A surface that mixes exposed backbone, greasy side chains and charged groups poses a chemical problem: a binder must displace water from it and compensate for the hydrogen bonds lost. Here that surface belongs to bacterial NADH-quinone oxidoreductase subunit I, and the binder is an 85-residue miniprotein.

Target: MKKRIILRFKKNTIDKPIVYRLAKDFDLVYNILRANVSPRAESLMVMEIEGDEADFAKGVEYLKTWNIAIEPIGQDIARNEDKCVHCGLCTSVCATQALDIDRETMRVGFDYEKCVACELCVKVCPVKAMNVYFT

Starting binder: GRYTYIFEGVLEKNEDGKYVIPLKMIVKDEDSGKTYTDYFLVEIESEKASEEEIFLLAKQIAGDPKEYKFKLDDDGVLFMKVIAN

Backbone model:
């Protein structure tokens, strides 16, 4: 199995090596996609986890012992219209065509409802007009 | 095993006034000499808080680090080296 999840840590929990032990003790492979880590507020990690279903289930129970909220990915990808120069690079990597060129205006449109939060557009935008927000 | 983690990136202030780092992580297994490289986005509350926040992230990845070194220059170039077992 391969799943994308959001982990939310309370501030008193973030100084414990919880993700380290998740990988080491539960036979799970993870990739961090995004992190907001703070000792003063709730911390957030967006992760992709790979392993078998039984190992994942054990990992989830382990995370619950730390009162870590586990959520499916909520997706808020947004475009800063002021930064966008309508170069079209993002449309070449957007598999769902959520980012697509209007042939009459030659401007890039963004249909948020088609977006699957793959984040490829964030990586390729030369003016950094595309952003990921987790709420 | 003994692992060395190197984190590198450039702090950039986004439109919301938050700092965002496309962070590069290089992990070396000192026993085998094998390396692994990964990239992810990190949001930092402020330039001043970056050392503390990156180290907390490093603890989540490396577990119980023995020592670390941190540098942040005037151009926003960030470096952290962590050694862990």
């Amino acid at each position: 199995m391969k799943k994308r999840i959001i982990l939310r840590f309370k501030k008193n929990t973030i100084d414990k090596p919880i993700v380290y032990r998740l990988a080491k003790d539960f036979d799970l492979v993870y990739n961090i996609l995004r992190a907001n880590v703070s000792p003063r507020a709730e911390s957030l990690m967006v992760m992709e986890i790979e392993g078998d279903e039984a190992d994942f289930a054990k990992g989830v129970e382990y995370l619950k012992t730390w009162n870590i909220a586990i959520e499916p990915i909520g997706q808020d990808i947004a475009r800063n219209e002021d930064k966008c120069v309508h170069c079209g690079l993002c449309t070449s990597v957007c598999a769902t065509q959520a980012l697509d060129i209007d042939r009459e205006t030659m401007r890039v449109g963004f249909d948020y409802e088609k977006c699957v939060a793959c984040e490829l557009c964030v990586k390729v935008c030369p003016v950094k007009a595309m952003n990921v927000y987790f709420t | 095993g003994r692992y060395t983690y190197i984190f590198e990136g450039v702090l950039e202030k986004n439109e919301d006034g938050k700092y965002v780092i496309p962070l590069k992580m290089i992990v070396k297994d000192e026993d085998s000499g094998k390396t692994y490289t990964d990239y992810f986005l990190v949001e930092i509350e402020s330039e001043k808080a970056s050392e503390e926040e990156i180290f907390l992230l490093a603890k989540q990845i490396a577990g119980d680090p023995k020592e670390y070194k941190f540098k942040l220059d005037d151009d926003g170039v960030l470096f952290m080296k962590v050694i862990a077992n």

Every structure and outcome here is a computed prediction, not a laboratory measurement. The binder's third strand pairs with a target strand, and its first helix lies alongside. Each variant makes one mutation in the incumbent, the best binder so far.

Is p.Glu15Arg predicted to compromise binding relative to the incumbent? Binder Glu15 sits in a loop, with no steady target contact.

Result: No, it roughly matches it. Arginine only grazes target Lys123 and Val124, probably too lightly for the charge reversal to matter.

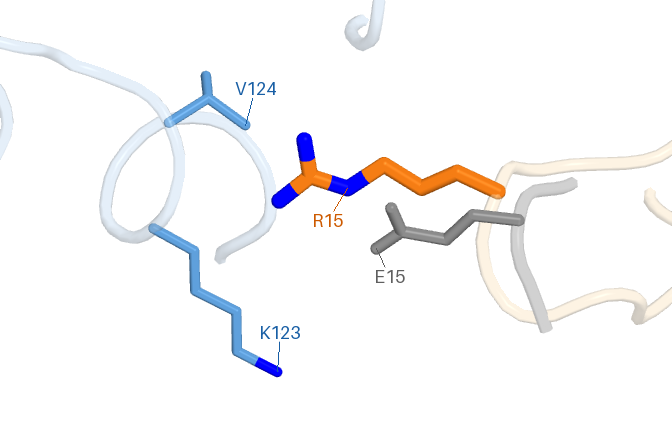
The p.Glu15Arg site near target Lys123 and Val124, with the old binder overlaid on the new pose; close-ups show old side chains gray, new ones orange and target residues blue. The close-ups each come from a single predicted structure, whose polar contacts are dashed; the discussion ignores those that don't recur across predictions.

Would p.Glu43Met be expected to disrupt binding? On the third strand, binder Glu43 forms a salt bridge with target Arg34, pairs backbones with Ala35, and both hydrogen-bonds to and packs against Asn36.

Result: Yes, predicted binding suffers. Methionine keeps the backbone pairing and packing but loses the salt bridge and the Asn36 hydrogen bond, suggesting that the carboxylate matters.

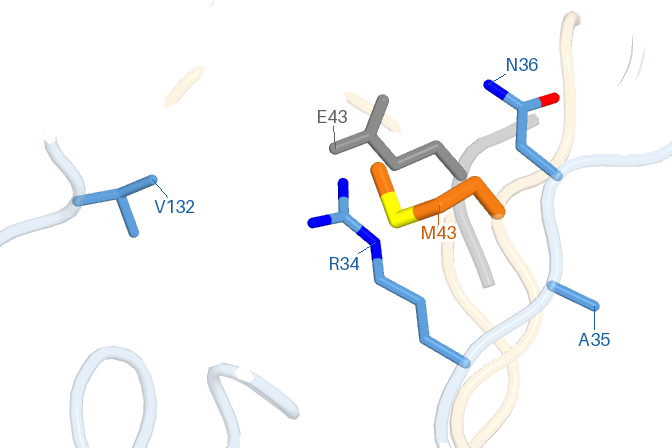
The p.Glu43Met site with target Arg34, Ala35 and Asn36.

Is p.Glu52Arg predicted to make the better binder? Binder Glu52, in the helix, rests against target Pro39 and pairs with the charge of Arg40.

Result: No, it is predicted worse. The Pro39 contact survives, but both this position and binder Glu53 lose their salt bridges to target Arg40. Like charges presumably repel.

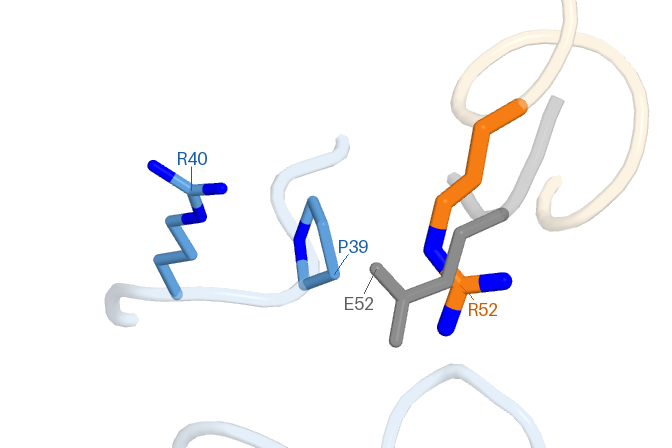
The p.Glu52Arg site with target Pro39 and Arg40.

Is p.Gln60Leu harmful or helpful to the modelled complex? From the helix, binder Gln60 hydrogen-bonds to the backbone of target Ile14, Lys16, Ile18 and Val19, pairs backbones with Tyr20, and packs against Ile14, Val19 and Met45.

Result: Very harmful. Leucine packs against target Phe9, Ile14 and Met45, but the hydrogen bonds vanish. This greasy-looking pocket apparently needs an amide to satisfy its backbone groups.

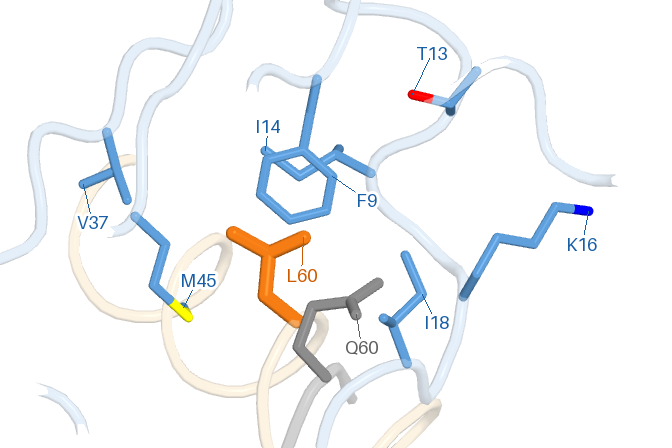
The p.Gln60Leu site with target Phe9, Ile14, Lys16, Ile18 and Met45.

Should p.Glu52Leu raise concern about binding? It replaces the binder glutamate that touches target Pro39 and Arg40 with a hydrophobic residue.

Result: Yes, binding is predicted to worsen. Leucine still meets Pro39, but binder positions 52 and 53 again lose their bridges to target Arg40, despite gains elsewhere. Removing the acid seems costly even without repulsion.

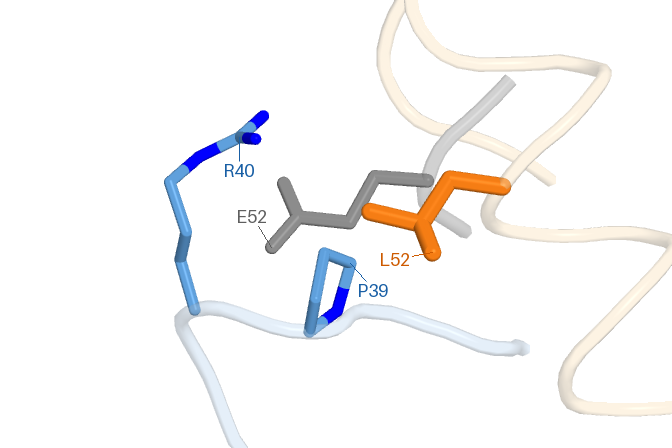
The p.Glu52Leu site with target Pro39 and Arg40.

Does p.Val42Ser compromise predicted binding? Binder Val42, on the third strand, only brushes target Ala35.

Result: No, it is about level with the incumbent. Serine brushes Ala35 too, and binder Leu57 now packs against that alanine. The valine probably contributes little to the interface.

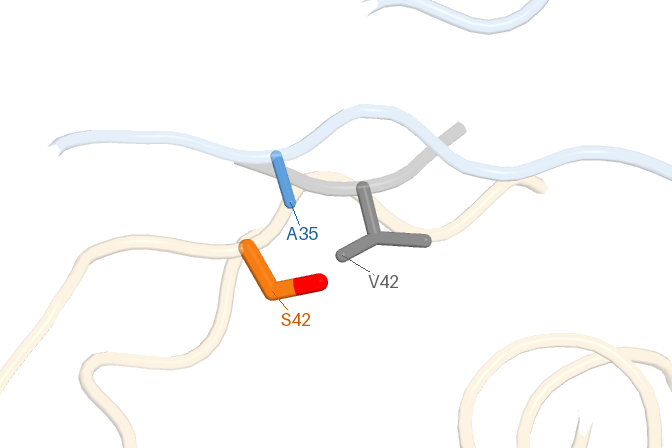
The p.Val42Ser site with target Ala35.

Would p.Glu15Gly disrupt binding in the model? It removes a binder loop side chain that has no lasting hold on the target.

Result: Yes, predicted binding is weaker. Glycine makes no steady contact either, so contacts do not explain the decline. Since arginine is tolerated, added loop flexibility is a possible cause.

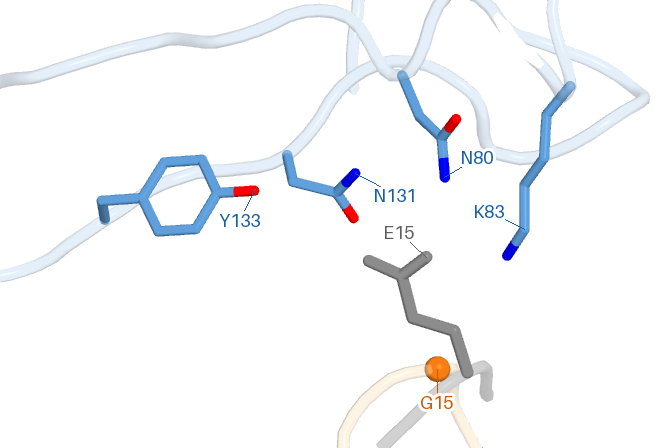
The p.Glu15Gly site with target Asn80, Lys83, Asn131 and Tyr133.

Is the p.Glu45Asp variant predicted to bind better? Binder Glu45 reaches from a loop to form a salt bridge with target Arg40.

Result: No, it is predicted comparable, and the incumbent stays. Aspartate keeps the bridge and adds a hydrogen bond to target Ser38. Either acid appears to reach.

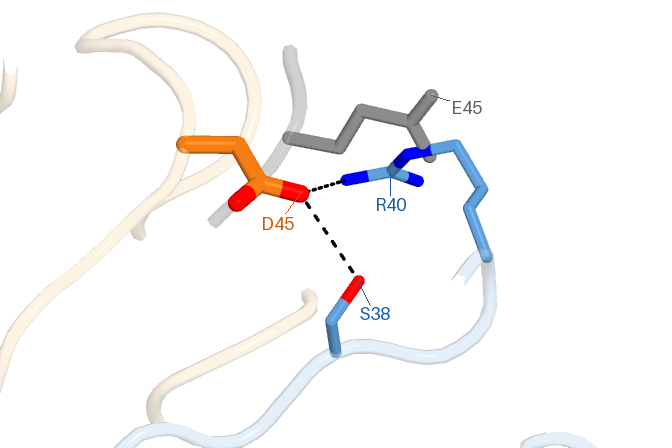
The p.Glu45Asp site with target Ser38 and Arg40.

Is p.Ala62Ile expected to harm or help the complex? Binder Ala62, in the helix, makes only glancing contact with target Tyr20.

Result: Predicted harmful. Isoleucine touches Tyr20 just as lightly, so the contacts offer no explanation. A side chain branched close to the backbone may suit this helix less well than alanine.

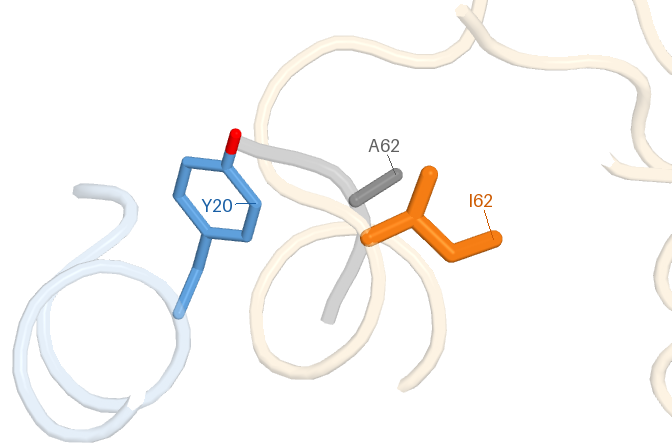
The p.Ala62Ile site with target Tyr20.

Is there reason to worry about p.Glu53Ile? Binder Glu53, in the helix, packs against target Val37 and forms a salt bridge with Arg40.

Result: Yes, predicted binding declines. Isoleucine packs against Val37 and Pro39 but makes no polar contact, and binder Leu57 loses touch with target Val37. Hydrophobic contact seems a poor substitute for a polar group here.

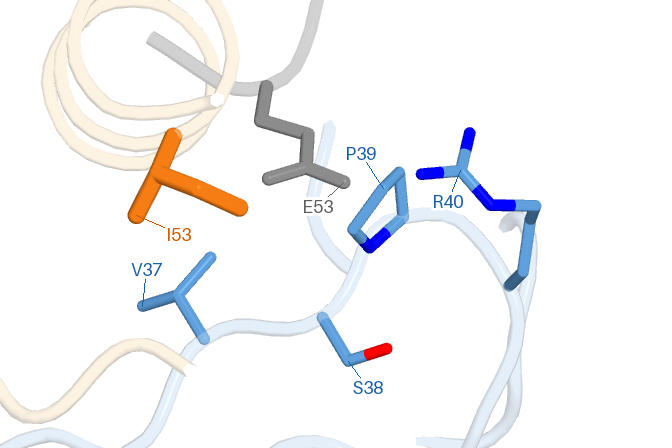
The p.Glu53Ile site with target Val37, Ser38, Pro39 and Arg40.

Is p.Phe40Asp predicted to compromise binding? Binder Phe40, on the third strand, lies against target Ile32 and Leu33.

Result: Yes, severely. The model cannot place this variant with confidence, so its contacts are unknown. Putting a charge against a hydrophobic patch is the likely problem.

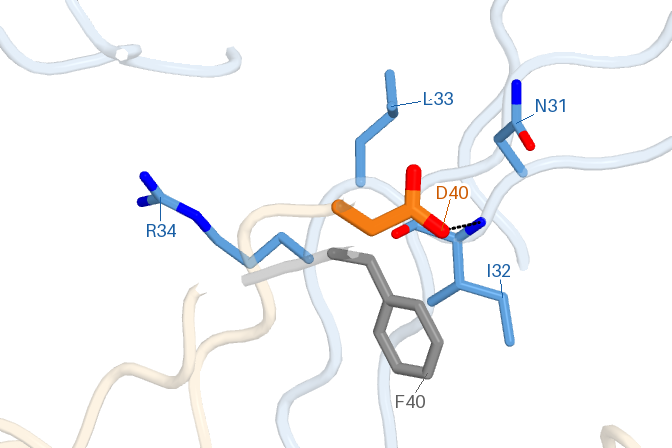
The p.Phe40Asp site with target Asn31, Ile32, Leu33 and Arg34.

Would p.Glu43Asp be expected to disrupt binding? It shortens the binder acid that engages target Arg34, Ala35 and Asn36.

Result: No, it enhances predicted binding and becomes the incumbent. Aspartate keeps the salt bridge, backbone pairing and packing, though not the Asn36 hydrogen bond, while binder Gln60 gains contact with target Pro17. Set beside methionine, this suggests that charge is the key feature, perhaps held more steadily by a shorter side chain.

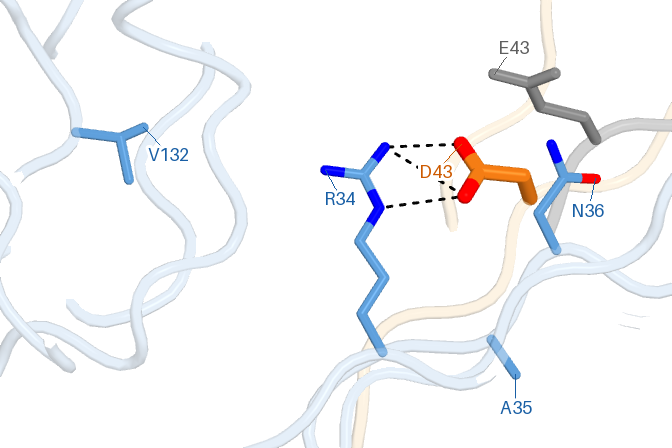
The p.Glu43Asp site with target Arg34, Ala35 and Asn36.

Is p.Ile61Leu predicted to bind better than the incumbent, which now carries Asp43? Binder Ile61, in the helix, packs against target Ile32.

Result: No, the prediction is comparable. Leucine reaches target Tyr30 as well as Ile32, but binder Lys59 and Gln60 lose some contacts. Gains and losses may cancel.

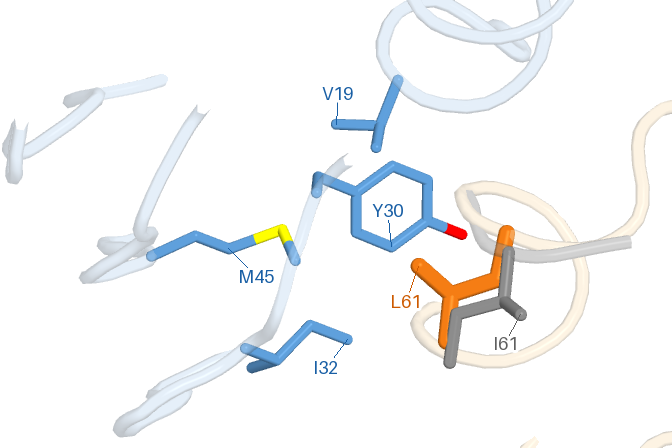
The p.Ile61Leu site with target Val19, Tyr30, Ile32 and Met45.

Is p.Glu45Trp harmful or helpful in the model? A large aromatic ring replaces the binder loop acid paired with target Arg40.

Result: Very harmful. Tryptophan packs against target Asn36, and both this position and binder Glu53 lose their bridges to target Arg40. Lost charge and added bulk may both contribute.

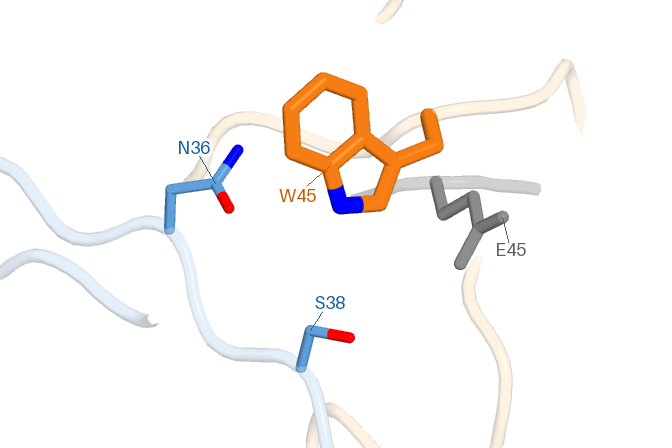
The p.Glu45Trp site with target Asn36 and Ser38, the old binder overlaid on the new pose.

Should p.Glu53Tyr raise concern? It puts an aromatic ring where the binder's glutamate meets target Val37 and Arg40.

Result: Yes, predicted binding is far worse. Tyrosine packs against Val37 and Pro39 without the salt bridge. Strand pairing also shifts: binder Asp43 gains a backbone bond to target Val37, while binder Leu41 loses one to target Leu33. The ring may be too bulky.

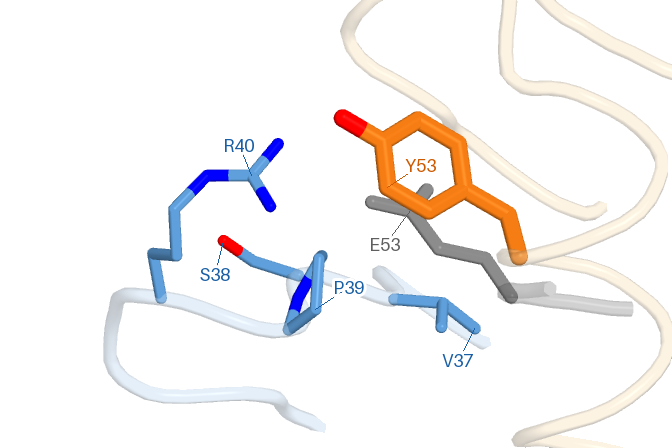
The p.Glu53Tyr site with target Val37, Ser38, Pro39 and Arg40.

Does p.Ala62Pro compromise predicted binding? The binder's helical alanine barely reaches target Tyr20.

Result: Yes, greatly, and no reliable pose emerges. Proline lacks the backbone hydrogen that a helix uses for bonding, so it may distort the segment carrying binder Gln60 and Ile61.

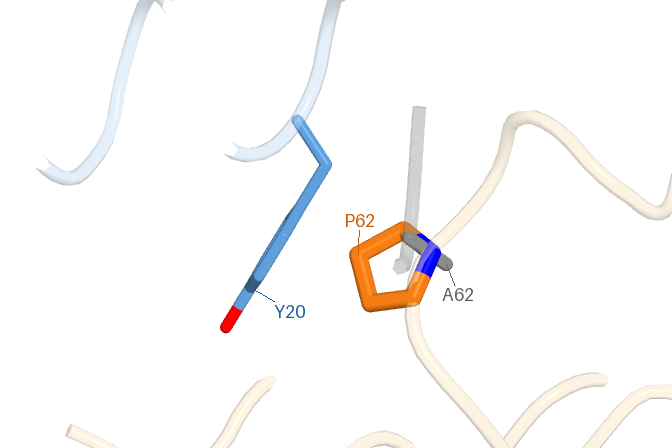
The p.Ala62Pro site with target Tyr20, the variant overlaid on the earlier design's pose.

Would p.Glu53Gln disrupt the modelled binding? An amide replaces the binder acid that contacts target Val37 and Arg40.

Result: No, predicted binding improves, and this variant becomes the incumbent. Glutamine gives up the salt bridge but hydrogen-bonds to the backbone of target Val37, while binder Glu45 gains a hydrogen bond to target Ser38. Binder Glu45 and Glu52 still engage target Arg40, so a third acid may be worth less than a backbone bond, which neither isoleucine nor tyrosine makes here.

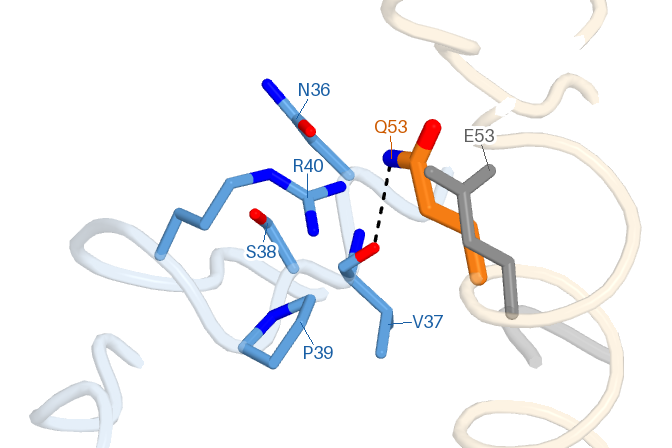
The p.Glu53Gln site with target Asn36, Val37, Ser38, Pro39 and Arg40.

Is p.Asp38Asn predicted to improve on the incumbent carrying Asp43 and Gln53? Binder Asp38, on the third strand, only skims target Asn31.

Result: No, it is predicted comparable. Asparagine hydrogen-bonds to target Asn31 and the Ile32 backbone and packs against both residues. Packing elsewhere is partly gained and partly lost, perhaps offsetting the new bonds.

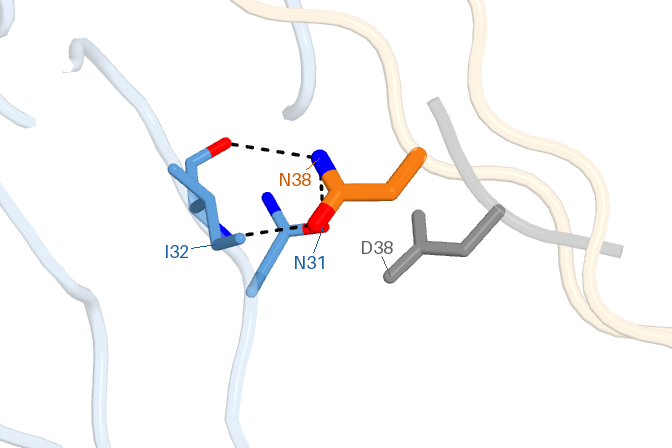
The p.Asp38Asn site with target Asn31 and Ile32.

The best design overall carries p.Glu43Asp and p.Glu53Gln. It is predicted to bind far better than the starting design, with a confidently modelled interface.

Final binder: GRYTYIFEGVLEKNEDGKYVIPLKMIVKDEDSGKTYTDYFLVDIESEKASEEQIFLLAKQIAGDPKEYKFKLDDDGVLFMKVIAN

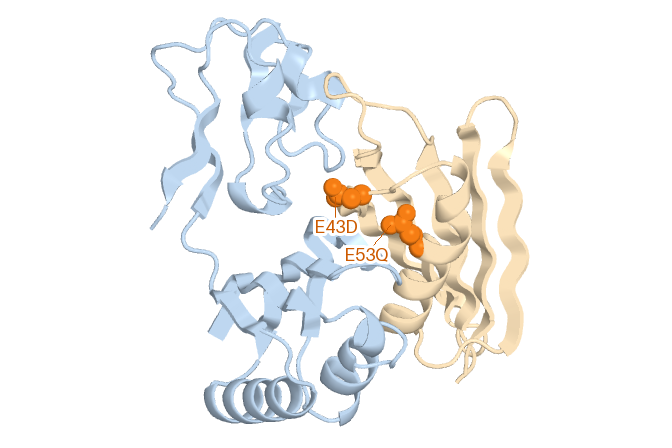
The final complex, with the target pale blue, the binder pale orange and the side chains that differ from the start as orange spheres.

For this target, the predictions favor amides where its backbone is exposed: binder Gln60 at the stretch from target Ile14 to Val19, and binder Gln53 at target Val37. They favor acids facing its arginines, with binder Asp43 at target Arg34, and binder Glu52 plus either acid at position 45 at target Arg40.

Hydrophobic contact belongs at binder Phe40, over target Ile32 and Leu33, and at position 61, where isoleucine or leucine serves. Binder Leu41 pairs backbones with the target strand, and binder Leu56 and Leu57 cover target Val37, though these three are untested.

The predictions argue against hydrophobic replacements at binder positions 43, 45, 52, 53 and 60, a positive charge at 52 and an acid at 40. Positions with little target contact also need care: glycine at 15 and isoleucine or proline at 62 all weaken predicted binding.